# Fitting a nanobody to a Rhodobacterales anticodon-binding domain-containing protein

This site poses a problem of mixed chemistry. A binder must cover exposed tryptophan and leucine side chains, pair with polar strand backbone and accommodate nearby lysine and arginine charges. The target is an anticodon-binding domain-containing protein from Rhodobacterales, possibly a single domain of it, and the binder is a 117-residue nanobody.

Target sequence: MAQMTAALVREQGVTFAVVIVKNHVVQSQQQSTATIRAVSASLGCPLVVLMGETNKQLRGNRSDVVRFVANLNPARLPWKKWTV

Starting nanobody: QVQLQESGGGLVQAGGSLRLSCKASGITFSRYRMTWYRQAPGKERELVALISRGGNTATVDSVKGRFTISRDNVQNTVYLEMNNLKPEDTAVYYCNALTDYGRENYWGQGTQVTVSS

Modelled complex:
Amino acid sequence: MAQMTAALVREQGVTFAVVIVKNHVVQSQQQSTATIRAVSASLGCPLVVLMGETNKQLRGNRSDVVRFVANLNPARLPWKKWTV
Amino acid sequence: QVQLQESGGGLVQAGGSLRLSCKASGITFSRYRMTWYRQAPGKERELVALISRGGNTATVDSVKGRFTISRDNVQNTVYLEMNNLKPEDTAVYYCNALTDYGRENYWGQGTQVTVSS
């Protein structure tokens, strides 16, 4: 069973997930795309933002959501550890 | 009109089990992600487990191995099987139905779970 640290967020009627990944995942377009698809299927949430564990780099599948997350304080997100 | 009705809550001793149900009406149930939340007194409501339209499940780490979410799309019902219950699990449990992008967001009225030591 896979584990992930994720925050499921609802803002202004838009629901998205922010997921902590290893830095190399967000640094690779190919790995980011595959991970976004897997997370989206696992959480049933089509809008996903990946955040690098230490570099905090963002990659996501909708640019306005990525920009919104870029302006948040990550410490205030509702992080939970999930088993999928 | 949309209704989500939770049931199956109650008082149990630590180590016990409960099975919560949430029956939906007024929606095309198979089109919704279903989620269980809980809220303990004085605390914020928190996600516990979810099940996607396709049946993929996710659970928070604090209930890993103890809680199992499932759905029956014929009976329009989502379940939460809770085993090895602890006093920390005491809360009102809410059922939530959400479309993929969150445009439709429905809540039940909640069912109380109380776990005594």
């Amino acid at each position: 069973m896979a584990q992930m640290t994720a925050a499921l967020v609802r803002e202004q009627g838009v629901t998205f997930a922010v997921v902590i990944v290893k830095n190399h995942v967000v640094q690779s377009q190919q790995q980011s795309t595959a991970t976004i698809r897997a997370v989206s299927a696992s959480l049933g949430c089509p809008l996903v933002v990946l955040m690098g564990e230490t570099n905090k780099q963002l990659r996501g599948n909708r640019s306005d959501v990525v920009r919104f997350v870029a302006n948040l304080n990550p410490a205030r997100l509702p992080w939970k550890k999930w088993t999928v | 009109q949309v209704q989500l009705q939770e049931s199956g809550g109650g008082l149990v001793q630590a180590g016990g089990s409960l099975r919560l149900s949430c029956k939906a009406s007024g929606i095309t149930f198979s089109r919704y992600r279903m989620t269980w939340y809980r809220q303990a007194p004085g605390k914020e409501r928190e996600l516990v487990a979810l099940i996607s339209r396709g049946g993929n499940t996710a659970t928070v780490d604090s209930v890993k191995g103890r809680f199992t979410i499932s759905r029956d799309n014929v009976q329009n019902t989502v379940y939460l099987e809770m085993n090895n219950l602890k006093p920390e699990d005491t809360a009102v449990y809410y059922c939530n139905a959400l479309t993929d992008y969150g445009r439709e967001n429905y809540w039940g009225q909640g069912t109380q779970v109380t776990v005594s030591s």

Every structure and outcome here was computed, and nothing was measured. Numbering is sequential along each chain and follows no antibody scheme.

In the starting model, the nanobody's framework and CDR2 surrounded target Trp82 and met the strand carrying it, while CDR3 lay near target Arg10, Thr15 and Pro46. Each round was compared with the reference, meaning the best design up to that point.

## 1. p.Gly102Gln

The CDR3 mutation p.Gly102Gln underperformed the reference by a wide margin in silico. The backbone of Gly102 had hydrogen-bonded to target Arg10, but the variant could not be placed reliably. Glycine fits cramped spaces and adopts unusual backbone angles, and the loop may have needed either property.

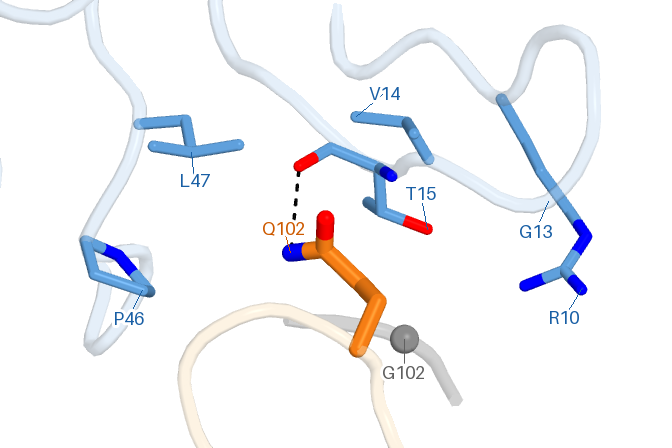
The p.Gly102Gln site near target Arg10 and Thr15, with old side chains gray, new ones orange and target residues blue. Only one of the repeated predictions is pictured each time, with dashes for its possible hydrogen bonds; a bond that most other predictions lack is treated as absent in the text.

## 2. p.Arg33Gln

With p.Arg33Gln in CDR1, the design fell far below the reference in silico. Arg33 had rested against Gly44 in a target loop, and the variant's binding mode was uncertain. Glutamine is shorter and neutral, so it may have lacked the reach or charge to engage that exposed backbone.

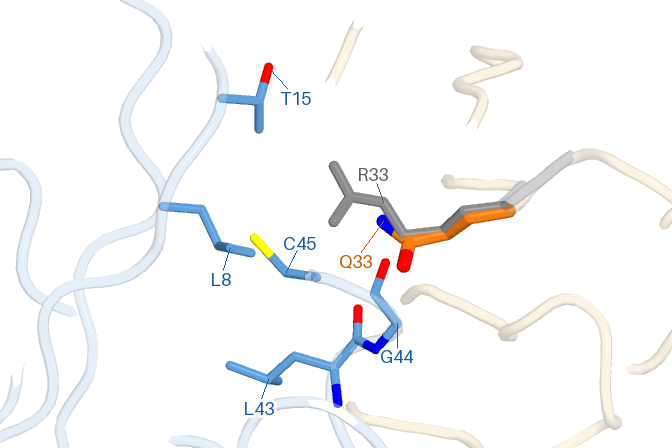
The p.Arg33Gln variant laid onto the earlier pose, near target Leu43, Gly44 and Cys45.

## 3. p.Ala58Val and p.Asp100Leu

Combining p.Ala58Val in CDR2 with p.Asp100Leu in CDR3 led to severe underperformance in silico. Ala58 had touched target Trp82 and Asp100 had touched target Pro46, but the variant yielded no dependable complex. Both mutations added hydrophobic bulk, and neither could be blamed individually.

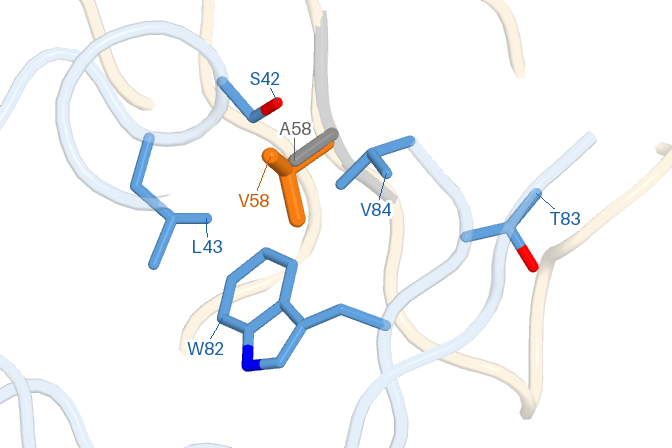
The p.Ala58Val mutation near target Leu43 and Trp82, with the variant laid onto the earlier pose.

## 4. p.Gly102Val

The p.Gly102Val variant heavily underperformed in silico. Where glycine's backbone had bonded to target Arg10, no trustworthy contacts could be assigned. Hydrophobic valine fared like polar glutamine, suggesting a problem of space or loop shape.

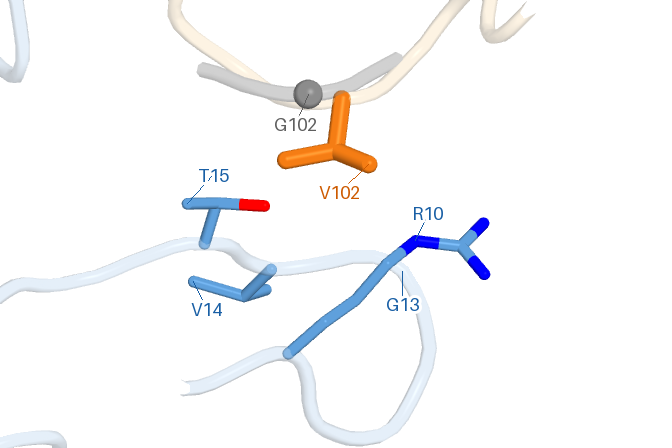
Position 102 with p.Gly102Val, beside target Arg10, Gly13, Val14 and Thr15.

## 5. p.Asp100Gln and p.Gly102Tyr

Together, p.Asp100Gln and p.Gly102Tyr left the design far behind the reference in silico. These CDR3 positions had contacted target Pro46 and Arg10, respectively, and the new complex was too uncertain to interpret. Losing the glycine could have been enough, so little was learned about Gln100.

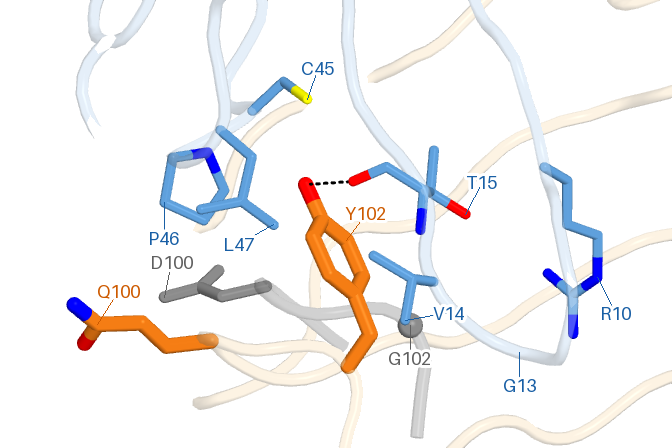
The p.Asp100Gln and p.Gly102Tyr mutations near target Arg10, Thr15 and Pro46.

## 6. p.Leu50Met

In CDR2, p.Leu50Met underperformed sharply in silico. Leu50 had bridged target Leu43 and Trp82, whereas the methionine variant found no convincing placement. Both residues are hydrophobic, so leucine's compact, branched shape may have been what suited this patch.

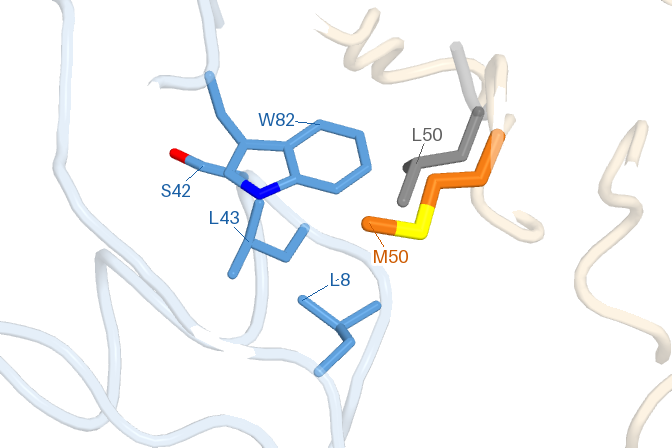
The p.Leu50Met mutation beside target Leu43 and Trp82.

## 7. p.Arg31Lys and p.Ser52Thr

The pair p.Arg31Lys and p.Ser52Thr outperformed the reference in silico. Position 31, in CDR1, had no consistent target contact before or after. In CDR2, Ser52 had only grazed target Ala41 and Gly44, while Thr52 settled against Leu43 and Gly44. Threonine's extra methyl group plausibly filled space there, although neither mutation was tested alone. Both were carried forward in the new reference.

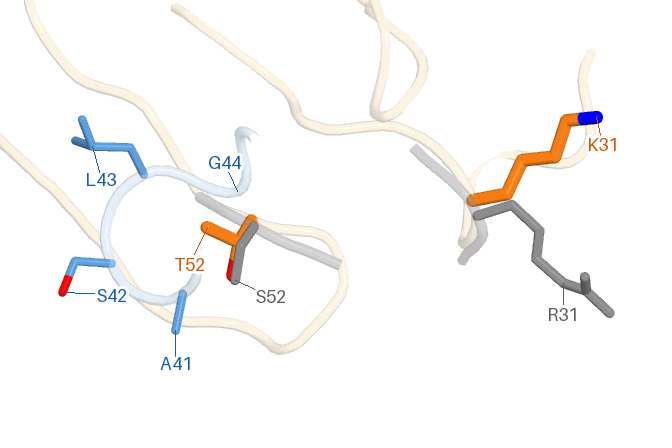
The p.Ser52Thr and p.Arg31Lys mutations, with target Ala41, Ser42, Leu43 and Gly44.

## 8. p.Leu50Met

Repeated on the updated reference, p.Leu50Met again underperformed greatly in silico. Leucine's contacts with target Leu43 and Trp82 gave way to an unreliable model. The same result in both backgrounds strengthened the case that side-chain shape mattered here.

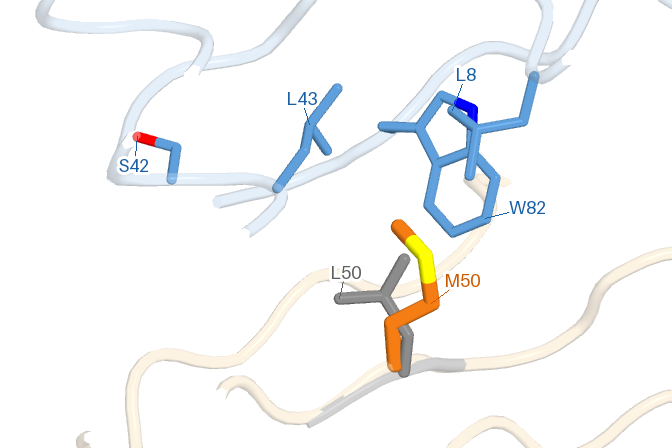
The p.Leu50Met site with target Leu8, Ser42, Leu43 and Trp82.

## 9. p.Gly102Pro

A large drop in silico followed p.Gly102Pro. The glycine backbone had bonded to target Arg10, but the proline variant had no well-defined position on the target. Proline's ring adds bulk and restricts the backbone, consistent with a need for room or flexibility.

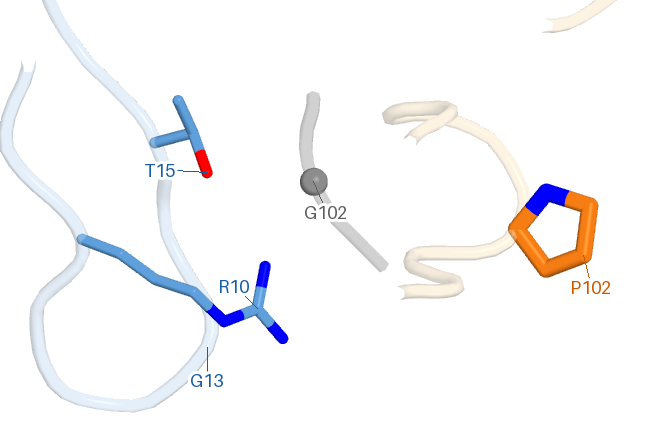
The p.Gly102Pro variant laid onto the earlier pose, near target Arg10, Gly13 and Thr15.

## 10. p.Tyr101Glu

The CDR3 mutation p.Tyr101Glu underperformed in silico. In the reference, Tyr101 lay against target Pro46 and Leu47 and shared a backbone-to-backbone hydrogen bond with Thr15. Glu101 merely brushed target Gly13, Thr15 and Pro46. A carboxylate is a poor match for that nonpolar surface, and the ring may also have positioned the backbone for its bond.

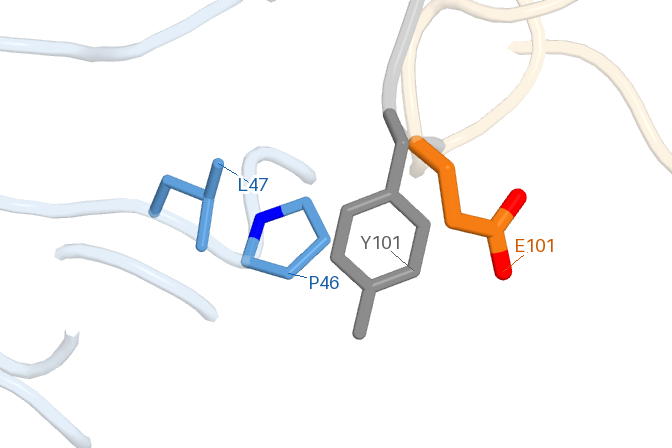
The p.Tyr101Glu mutation beside target Pro46 and Leu47.

## 11. p.Asp100Val

The reference outperformed p.Asp100Val in silico. Valine touched target Pro46 just as aspartate had, but Thr52 lost its contact with target Leu43, and Tyr101 lost its backbone bond to target Thr15. Aspartate may have helped set the shape of CDR3, with effects beyond its own contact.

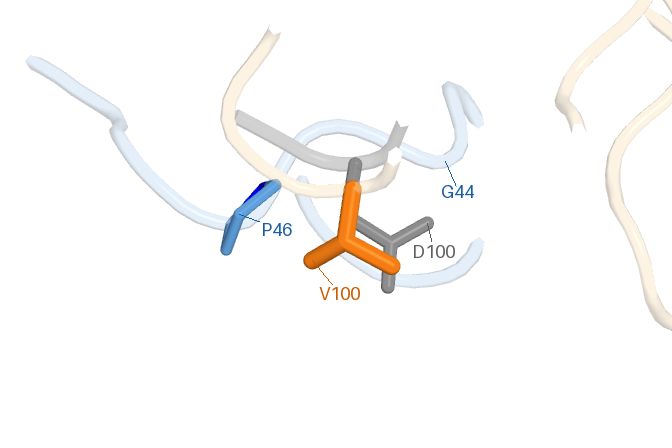
The p.Asp100Val mutation near target Gly44 and Pro46.

## 12. p.Arg103Tyr

Introducing p.Arg103Tyr into CDR3 made the design underperform by a long way in silico. Arg103 had only skimmed target Arg10 and Gly13, yet the variant produced no credible complex. Such faint contacts did not explain so large a loss.

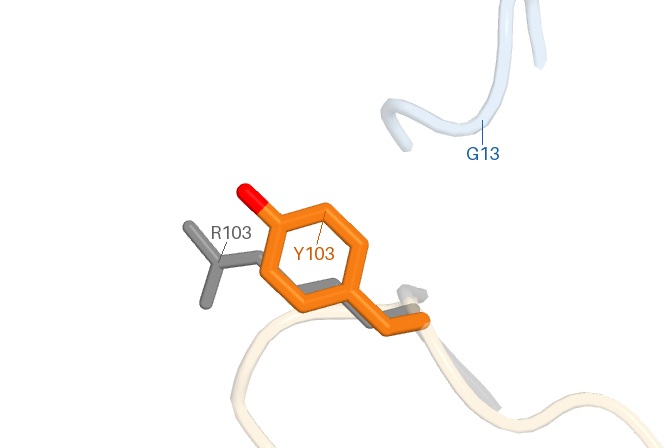
The p.Arg103Tyr variant laid onto the earlier pose, near target Gly13.

## 13. p.Ala58Tyr and p.Gly102Trp

The design carrying p.Ala58Tyr and p.Gly102Trp drastically underperformed in silico. Large rings replaced the alanine against target Trp82 and the glycine bonded to target Arg10, and the binding mode became uncertain. Crowding was plausible at either site, but since replacing Gly102 alone had been so costly, the effect of Tyr58 remained unknown.

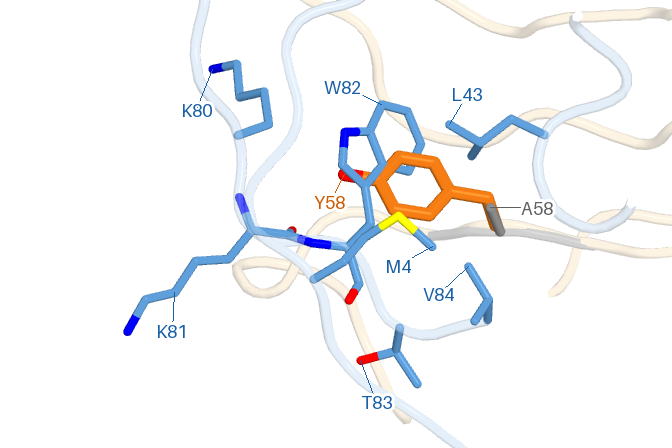
The p.Ala58Tyr mutation near target Trp82, with the variant laid onto the earlier pose.

## 14. p.Arg103Gly and p.Asn105Val

Pairing p.Arg103Gly with p.Asn105Val in CDR3 brought substantial underperformance in silico. Gly103 gained a backbone hydrogen bond to target Arg10, which Arg103 had only grazed, and Val105 touched Arg10 as asparagine had. However, Gly102 lost its own bond to Arg10, Tyr101 left target Leu47, and Arg33 lost a hydrogen bond that it made in the reference to the backbone of target Leu43. The loop seemed to have rearranged, though either mutation could have been responsible.

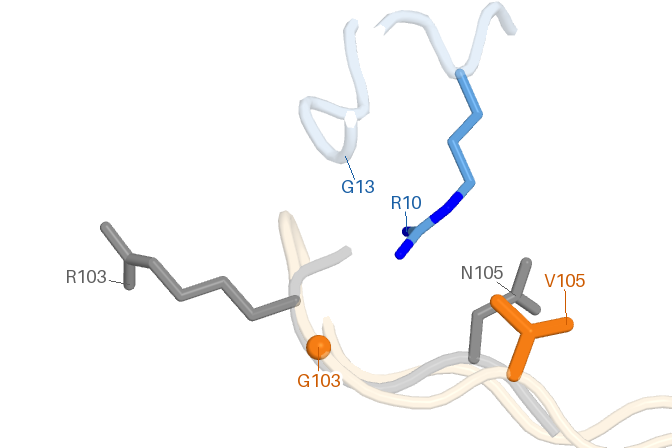
The p.Arg103Gly and p.Asn105Val mutations near target Arg10 and Gly13.

## 15. p.Leu98Gln

With p.Leu98Gln in CDR3, the design outperformed the reference by a wide margin in silico. Leu98 had simply leaned against target Thr15, whereas Gln98 hydrogen-bonded to it. An amide probably suited this polar spot better than a hydrocarbon did. The gain came despite Arg33 losing its bond to the backbone of target Leu43, and the variant became the reference.

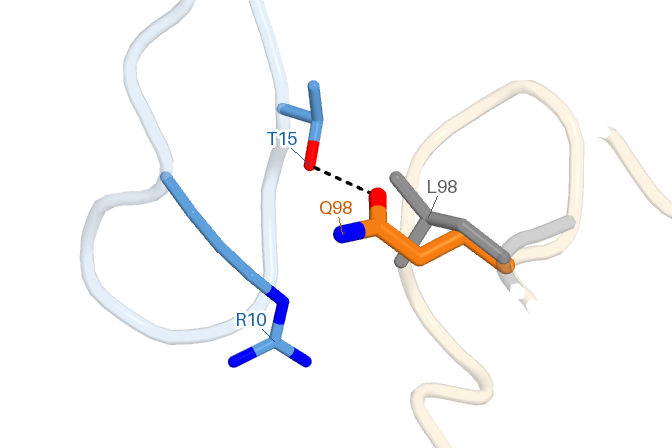
The p.Leu98Gln mutation beside target Arg10 and Thr15.

## 16. p.Arg103Glu

The charge reversal p.Arg103Glu outperformed the reference in silico and was kept. Like arginine, Glu103 made only glancing contact with target Arg10 and Gly13, and framework Val60 lost its contact with target Trp82. The contacts therefore did not explain the gain. A negative charge near Arg10 may have helped at a distance, which would fit the lack of benefit from neutral tyrosine and glycine, although no salt bridge appeared.

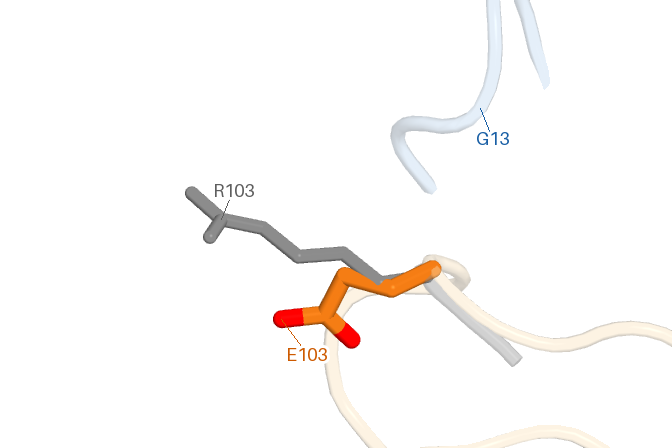
The p.Arg103Glu mutation near target Gly13.

## What this target wants from a binder

The best design came from round 16 and carried p.Arg31Lys, p.Ser52Thr, p.Leu98Gln and p.Arg103Glu. It far outperformed the starting nanobody in silico, with a confidently predicted interface.

Final nanobody: QVQLQESGGGLVQAGGSLRLSCKASGITFSKYRMTWYRQAPGKERELVALITRGGNTATVDSVKGRFTISRDNVQNTVYLEMNNLKPEDTAVYYCNAQTDYGEENYWGQGTQVTVSS

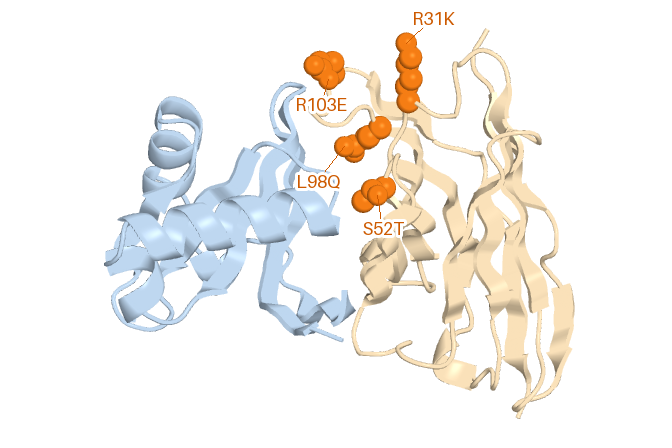
The final complex, with the target pale blue, the nanobody pale orange and the side chains that differ from the start as orange spheres.

Around target Trp82, the predictions favored a hydrophobic surface formed by nanobody Leu47, Leu50 and Ala58. Thr52 sat beside target Leu43, while Arg33 and Asn56 hydrogen-bonded to the backbones of target Gly44 and Ala41, respectively. Along the target's final strand, nanobody Thr59 and Asp61 made backbone bonds with Thr83 and Lys81, and Glu46 formed a salt bridge with Lys80. Those strand contacts persisted, but the residues making them were never mutated.

In CDR3, the predictions favored a hydrogen-bonding glutamine at 98 facing target Thr15, aspartate at 100, and tyrosine at 101 over target Pro46 and Leu47. They also preferred glycine at 102 and glutamate at 103, both near target Arg10.

They argued against replacing Gly102, shortening Arg33 to glutamine, or using methionine at 50, valine at 100, glutamate at 101 or tyrosine at 103. Overall, the models favored hydrogen-bonding partners for the target's polar groups and closely fitted side chains over its hydrophobic patches.